User: The target is acyl carrier protein from a Gammaproteobacteria bacterium.

Target sequence: MTDSQQIEQRIKRIIADKTKLDEADLHAGLNLEESGLDSFARIELILVIEEEFDIELSDSESANVATIADIVTLIAAKVGT

Starting antibody Fv, with heavy (HC) and light (LC) chains each numbered sequentially: VH: QVQLVQSGAEVKKPGSSVKVSCKASGGTFTSLSVSWVRQAPGQGLEWMGWIRQALDQTNYAQKFQGRVIITADESSNTAYMELNSLKSEDTAVYYCAKVVSSLILLGGILRKQINVIWGQGTMVTVSS VL: DIVLTQTPLSLPVSLGDQASISCRSSQSLDTSDGDSYLHWYLQKPGQSPKLLIYKASNRVSGVPDRFSGSGSGTDFTLKISRVEAEDLGVYFCSQRYPGKPETFGAGTKLELK

The predicted pose of the binder on its target:
Amino acid sequence: MTDSQQIEQRIKRIIADKTKLDEADLHAGLNLEESGLDSFARIELILVIEEEFDIELSDSESANVATIADIVTLIAAKVGT
Amino acid sequence: QVQLVQSGAEVKKPGSSVKVSCKASGGTFTSLSVSWVRQAPGQGLEWMGWIRQALDQTNYAQKFQGRVIITADESSNTAYMELNSLKSEDTAVYYCAKVVSSLILLGGILRKQINVIWGQGTMVTVSS
Amino acid sequence: DIVLTQTPLSLPVSLGDQASISCRSSQSLDTSDGDSYLHWYLQKPGQSPKLLIYKASNRVSGVPDRFSGSGSGTDFTLKISRVEAEDLGVYFCSQRYPGKPETFGAGTKLELK
Repeated sequence: MTDSQQIEQRIKRIIADKTKLDEADLHAGLNLEESGLDSFARIELILVIEEEFDIELSDSESANVATIADIVTLIAAKVGT
Repeated sequence: QVQLVQSGAEVKKPGSSVKVSCKASGGTFTSLSVSWVRQAPGQGLEWMGWIRQALDQTNYAQKFQGRVIITADESSNTAYMELNSLKSEDTAVYYCAKVVSSLILLGGILRKQINVIWGQGTMVTVSS
Repeated sequence: DIVLTQTPLSLPVSLGDQASISCRSSQSLDTSDGDSYLHWYLQKPGQSPKLLIYKASNRVSGVPDRFSGSGSGTDFTLKISRVEAEDLGVYFCSQRYPGKPETFGAGTKLELK
């Protein structure tokens, strides 16, 4: 698996664990708000991601996340140095 | 509330190895990321390395390359630091530390906060 | 590795004094996201370090407001407006700049005159 594929798989597992969304229905293009996650649920997800990947996301970066692909891109940039 | 509990103090002979454990509890994370930092008596803090279990990544300080192995067991939420070929200069308190994130109310506004939670420390004494 | 230089290394005070501790970094700790990755810890005798200030100026919940942090780039300051007995110990700055090994200043011992 590529690094991005590893990040994506971990993100899907986190989302399935922390929300009622089914892991089998998760894909990179999935829009989190349209999937039923309110703003609190999305912020809470960001906190879990920060802890799991040992990264820090700014308020601006966190606010601009819409899809699983957005999350994967952001994490890859933070961990890929 | 995240807590880190470390294994007990150890007395070792030069040339031997030590393996210190760090058990995390009270968090909601599914994988463990921790750093290991040591402090020799009367000295400052020295970063040894970290593990980022979510990506199967480790990173070691150059000084410890080849002597330190950091691992984690997802099923027990426990990280380990093994230091090999011990010398008297390795006498120190060894800490694990974890960055945690939370939401707090500050003046009626919900904000992200980070903290760093440290284990209680493990004294490792290396003497003949 | 990023070198952090703290001054002073020893800071004798009387209770009620203002205290000021400097931390200088060998390279900028600012990132394009607007944060400065400089943190302040207090370590009391026989205890683990405890985070006081993260990202230069943010107090951890529960830290008294007499503690304040400031600075950016390479120059950072921790101030204690009125020193209390519980504030005595060793203060460390640290940096966790993304992608760099974590490093610590040598420490500043805040002690009674």

Model: All structures and outcomes here are computed by a prediction model rather than measured, so real binding may differ.

User: What does HC F29M/S31R/S33L/R52I do?

Model: The modelled interaction gets much weaker. In the starting design, HC Phe29, Ser31 and Ser33 all engage target Glu52, while HC Arg52 holds target Phe53 and Val79. The variant cannot be placed reliably, perhaps because so many neighbouring contacts are disturbed together.

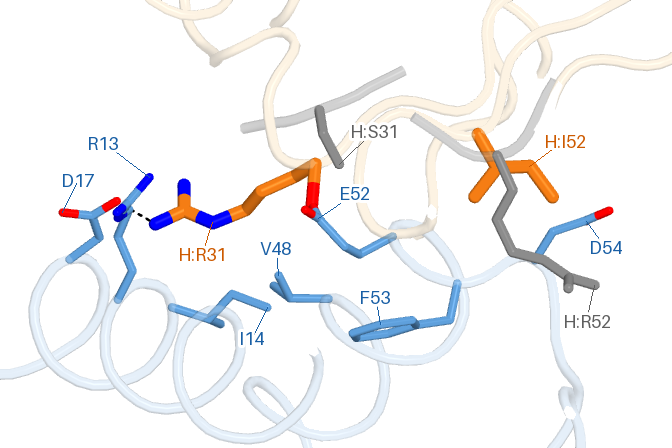
HC S31R/R52I near target Glu52 and Phe53, with old side chains gray, new ones orange and target residues blue. The close-ups each come from a single predicted structure, whose polar contacts are dashed; some don't hold up in repeat predictions, and the text doesn't count them.

User: What about HC A54D/L55W?

Model: This also greatly weakens the modelled interaction. HC Ala54 rested against target Arg10 and Phe53, and HC Leu55 against target Ile7, Phe53 and Val79. No dependable pose emerges; a charge and a bulky ring may fit poorly on this largely hydrophobic patch.

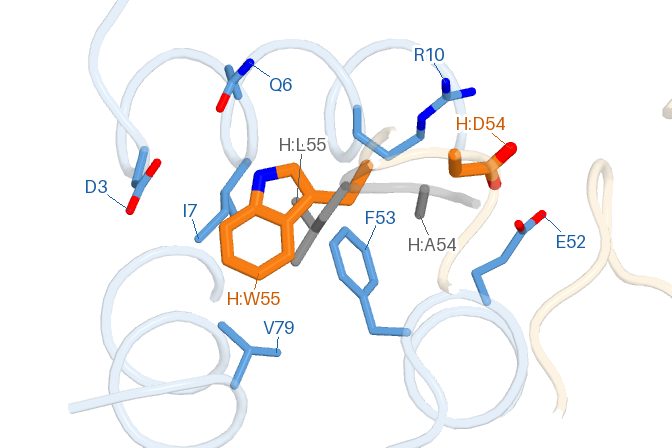
HC A54D/L55W beside target Ile7, Arg10, Phe53 and Val79.

User: And HC F29N/A54N?

Model: The predicted interaction is weaker. HC Asn29 hydrogen-bonds to target Glu51 and HC Asn54 to the backbone of target Glu52. However, HC Thr28, Thr30 and Ser31 lose their backbone hydrogen bonds to target Lys18 and Glu52, which probably outweighs the gains.

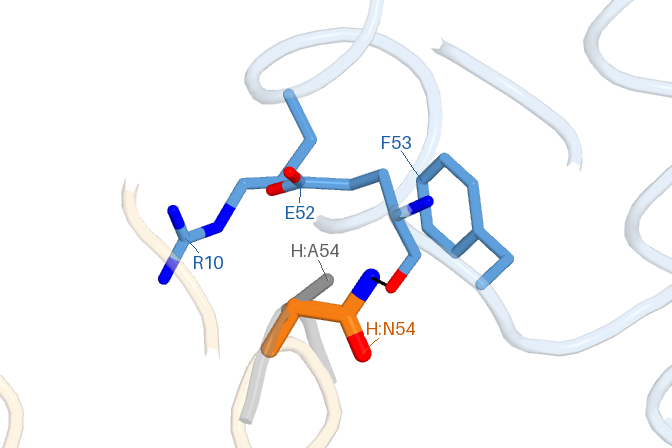
HC A54N among target Arg10, Glu52 and Phe53.

User: How does HC S102E with LC D33T fare?

Model: The modelled interaction gets stronger, making this variant the incumbent, the design that edits now build on. LC Thr33 still touches target Ser58 but no longer puts a negative charge near target Glu61. HC Glu102, like the serine, only grazes target Leu47. Reduced repulsion is plausible, though neither edit is isolated, and target Glu56 loses its salt bridge to LC Arg96 and comes near the acidic LC Asp35.

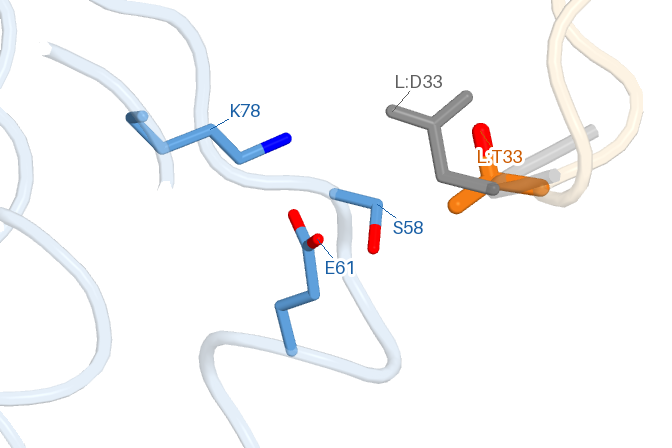
LC D33T near target Ser58 and Glu61.

User: What happens with HC F29I/S101L?

Model: The predicted interaction becomes far weaker. HC Phe29 lay against target Glu52, and HC Ser101 touched target Leu47 while hydrogen-bonding to target Glu50 and Glu51. Without a trustworthy pose, the contacts cannot say which edit is responsible.

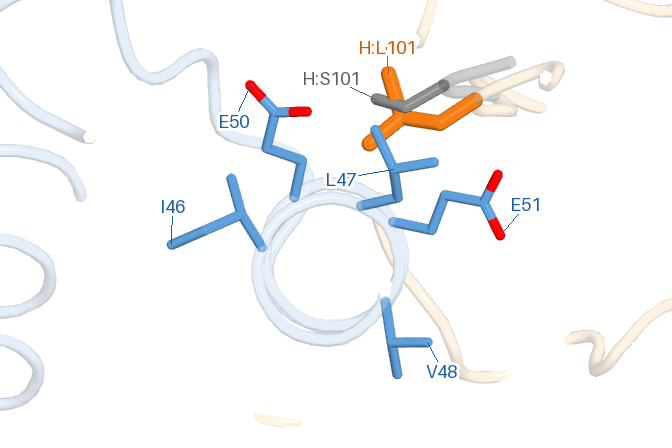
HC S101L overlaid on the earlier design's pose, near target Leu47, Glu50 and Glu51.

User: And HC V100R alone?

Model: It strengthens the modelled interaction and becomes the incumbent. Valine simply rested against target Glu51; arginine keeps that contact and adds a salt bridge, a likely advantage on this acidic stretch of helix. HC Thr30 also gains contacts with target Arg10 and Ile14.

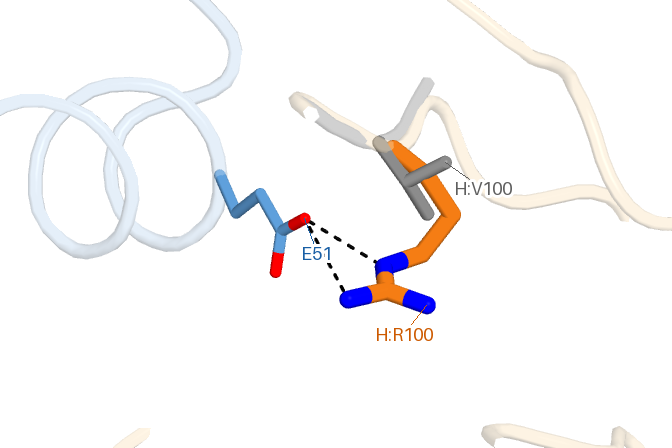
HC V100R beside target Glu51.

User: What about HC S33Y/R100K/K112Y/I114Y?

Model: A much weaker interaction is predicted, with no reliable placement. HC Lys112 formed a salt bridge with target Glu50, which tyrosine cannot replace. The other edits alter contacts with target Glu51 and Glu52 and a marginal one with target Glu56. Lost charge pairing and crowding by the rings could both contribute.

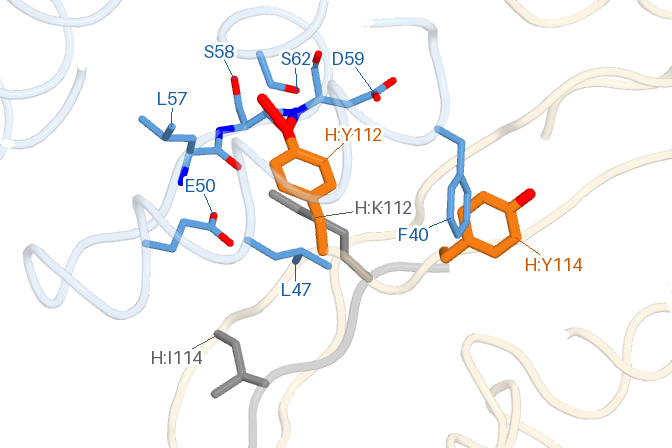
HC K112Y/I114Y near target Leu47, Glu50 and Leu57.

User: How about HC Q53A/K98V/L103F with LC K55N?

Model: The modelled interaction weakens sharply, and the pose is uncertain. HC Gln53 and Lys98 had little contact, but HC Leu103 sat against target Phe40 and Ile43, and LC Lys55 formed a salt bridge with target Glu56. Disturbing either might explain the loss.

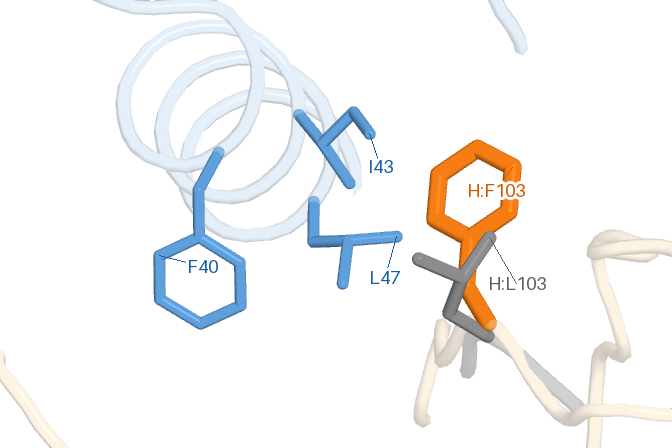
HC L103F by target Phe40, Ile43 and Leu47.

User: What does HC R100T do?

Model: It leaves the modelled interaction far weaker. Short, neutral threonine hardly reaches target Glu51, so the salt bridge disappears, and HC Thr30 lets go of target Ile14 and Asp17. This single edit supports the value of a long, positive side chain here.

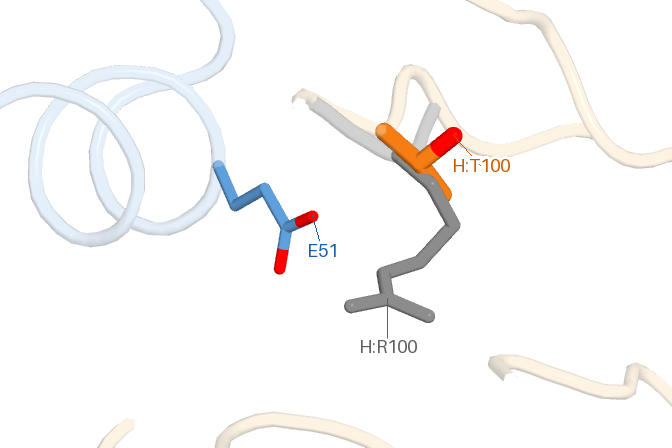
HC R100T beside target Glu51.

User: And HC L55R with LC R96N?

Model: The predicted interaction gets much weaker. HC Arg55 abandons the leucine's contacts with target Gln6, Ile7, Phe53 and Val79 and bonds to the backbone of target Asp54 in a shifted pose. LC Asn96 loses an already faint contact. The hydrophobic patch probably suits a charged side chain poorly.

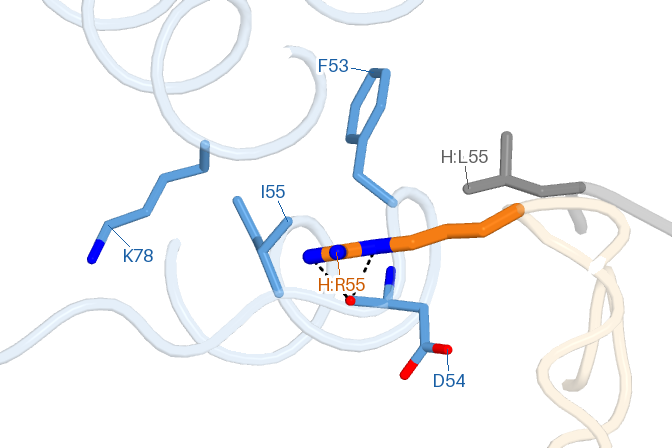
HC L55R near target Phe53 and Asp54, with the old binder overlaid on the new pose.

User: What comes of HC T28P/S33N?

Model: The modelled interaction weakens. Proline has neither a backbone NH nor a hydroxyl, and the hydrogen bonds from HC Thr28 to target Lys18 vanish. HC Asn33 bonds to the backbone of target Glu51 and Glu52, apparently without compensating, while HC Thr30 loses contacts too.

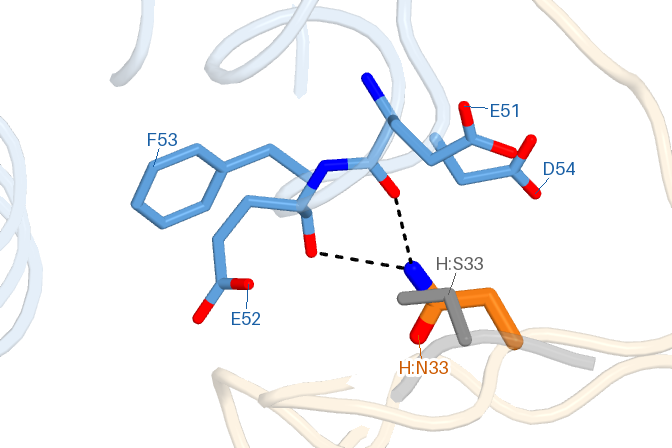
HC S33N near target Glu51, Glu52 and Asp54.

User: What about HC D56N/R100L/L103E with LC R96N?

Model: The interaction is predicted to be far weaker. HC Asn56 loses the hydrogen bond to target Gln6, HC Leu100 loses the salt bridge to target Glu51, and HC Glu103 trades target Phe40 and Ile43 for Leu47. LC Asn96 makes no lasting contact. Several of these losses could matter.

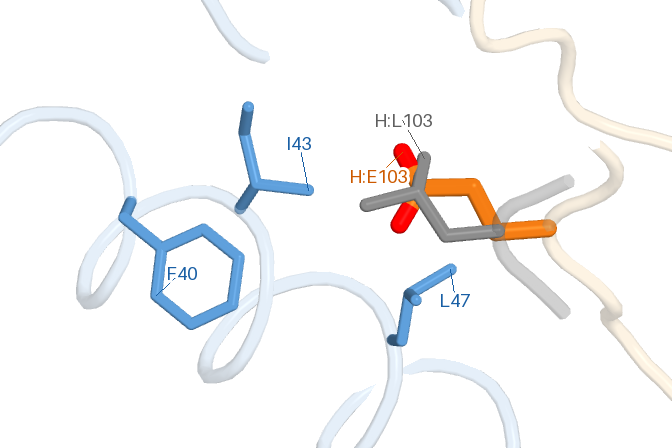
HC L103E by target Phe40, Ile43 and Leu47.

User: And HC E102Y?

Model: The modelled interaction is essentially unchanged, so the incumbent stays. Both side chains only brush target Leu47, suggesting that the glutamate's charge matters little here.

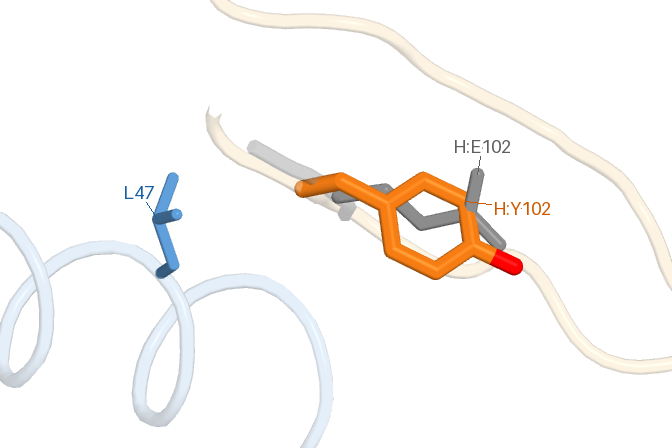
HC E102Y near target Leu47.

User: How does HC R52L fare?

Model: It weakens the modelled interaction. Leucine still touches target Phe53 but loses the hydrogen bond to its backbone and the contact with target Val79. HC Thr30 also loses contacts, although HC Trp50 picks up target Asp54. Arginine's reach and polar tip both seem useful.

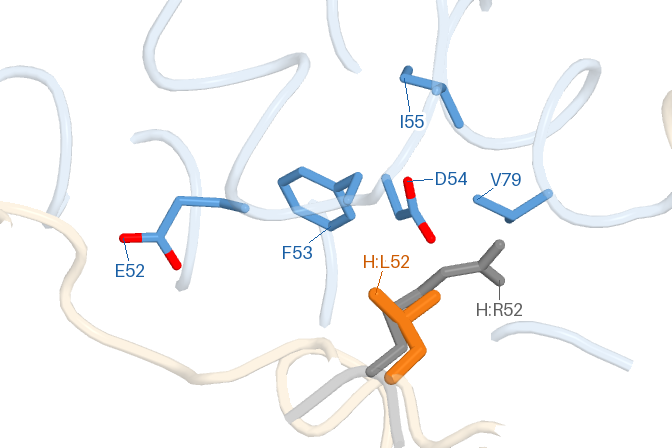
HC R52L near target Phe53, Asp54 and Val79.

User: What happens with HC S33A/S101L/E102G and LC Y37L?

Model: The modelled interaction gets stronger, and this variant becomes the incumbent. HC Leu101 gives up serine's hydrogen bonds and lies across target Leu47, Glu50 and Glu51. HC Ala33 exchanges a bond to target Glu52 for contact with target Asp54, and HC Arg52 moves from target Phe53 into a salt bridge with that aspartate. HC Gly102 stays peripheral, and LC Leu37 drops the tyrosine's bond to target Glu56.

New packing and charge pairing may outweigh the lost hydrogen bonds, but no edit earns sole credit. HC S101L fared badly alongside HC F29I, so the accompanying edits evidently matter.

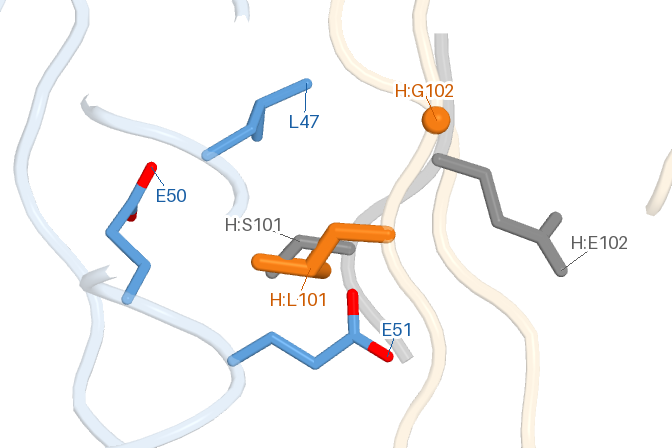
HC S101L/E102G beside target Leu47, Glu50 and Glu51.

User: What about HC T30R/A54Q/D56Q/G102M?

Model: The predicted interaction turns much weaker. HC Thr30 engaged target Arg10, Ile14, Asp17 and Glu52, whereas arginine only skims the last. HC Gln56 loses the bond to target Gln6, and HC Met102 remains marginal. HC Gln54 adds hydrogen bonds to target Arg10 and Glu52, but HC Thr28 and Ser31 lose some, suggesting a loosened first heavy-chain loop.

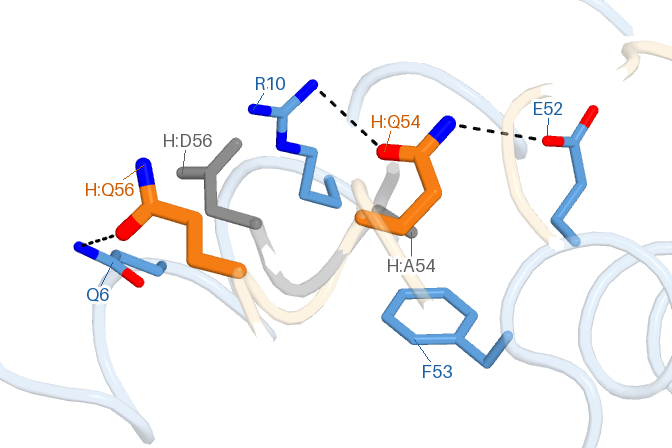
HC A54Q/D56Q near target Gln6, Arg10, Glu52 and Phe53.

User: And HC T28Y/S31E/R52K/L103T?

Model: The modelled interaction is far weaker, with no credible pose. The replaced residues held target Lys18, Glu52, Asp54 and the surface around target Ile43, respectively. HC Glu31 might repel target Glu52, to which serine hydrogen-bonded, but its effect cannot be separated from the rest.

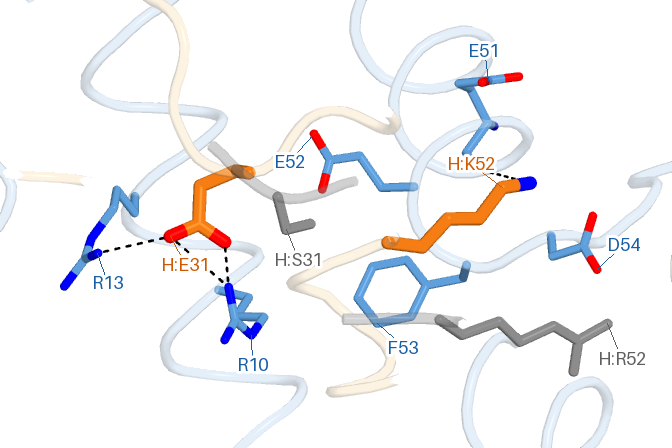
HC S31E/R52K near target Glu52, Phe53 and Asp54.

User: What does HC L55M/D56G/L101F/G102P do?

Model: It greatly weakens the modelled interaction. The edits replace the leucines lying against target Phe53 and Leu47 and remove the side chain bonded to target Gln6. Glycine and proline could also reshape the loops, though the placement is too uncertain to tell.

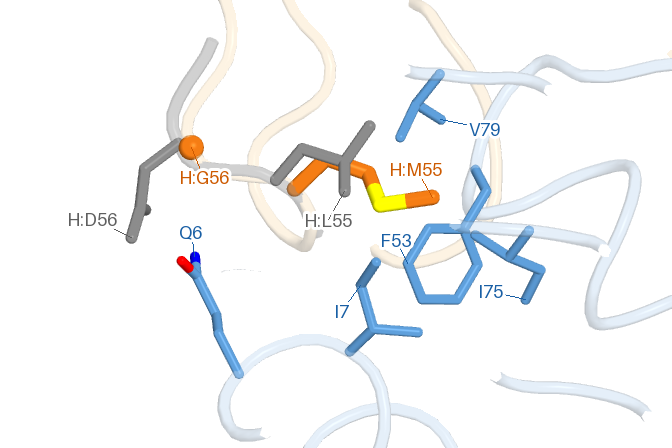
HC L55M/D56G overlaid on the earlier design's pose, near target Gln6, Ile7, Phe53 and Val79.

User: Which design comes out best, and what does this target want?

Model: The best carries HC S33A/V100R/S101L/S102G and LC D33T/Y37L. Its interface is confidently predicted, and its modelled interaction is much stronger than the starting design's.

Final sequence: VH: QVQLVQSGAEVKKPGSSVKVSCKASGGTFTSLAVSWVRQAPGQGLEWMGWIRQALDQTNYAQKFQGRVIITADESSNTAYMELNSLKSEDTAVYYCAKVRLGLILLGGILRKQINVIWGQGTMVTVSS VL: DIVLTQTPLSLPVSLGDQASISCRSSQSLDTSTGDSLLHWYLQKPGQSPKLLIYKASNRVSGVPDRFSGSGSGTDFTLKISRVEAEDLGVYFCSQRYPGKPETFGAGTKLELK

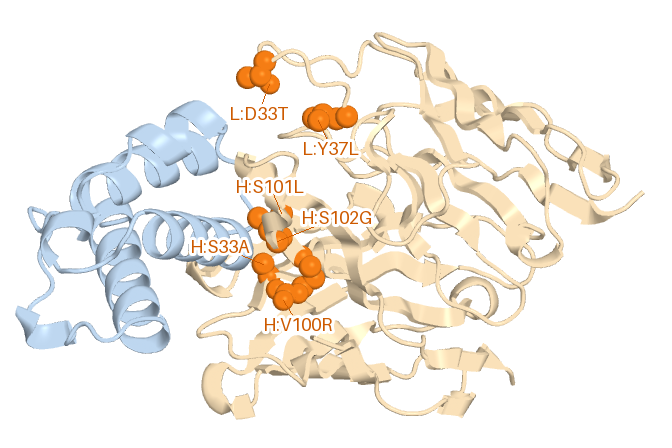
The final complex, with the target pale blue, the binder pale orange and side chains that differ from the start as orange spheres.

The predictions favor positive side chains facing the target's acidic stretch: HC Lys112, HC Arg100, HC Arg52 and LC Lys55 pair with target Glu50, Glu51, Asp54 and Glu56, respectively. Single edits support the two arginines most directly.

They also favor leucines on the exposed hydrophobic surfaces, with HC Leu55 against target Ile7, Phe53 and Val79, and HC Leu101, Leu103 and Leu110 along the helix bearing target Phe40, Ile43 and Leu47. Small polar HC Thr28, Thr30 and Ser31 supply hydrogen bonds around target Lys18 and Glu52. Alanine suits HC positions 33 and 54, while HC position 102 appears tolerant.

The predictions argue against shortening those arginines and, less directly because the edits came in groups, against replacing HC Phe29, crowding its loop, putting charges on the hydrophobic patches or placing an acid near target Glu61. A new hydrogen bond seems to be of little help when it comes at the cost of established ones.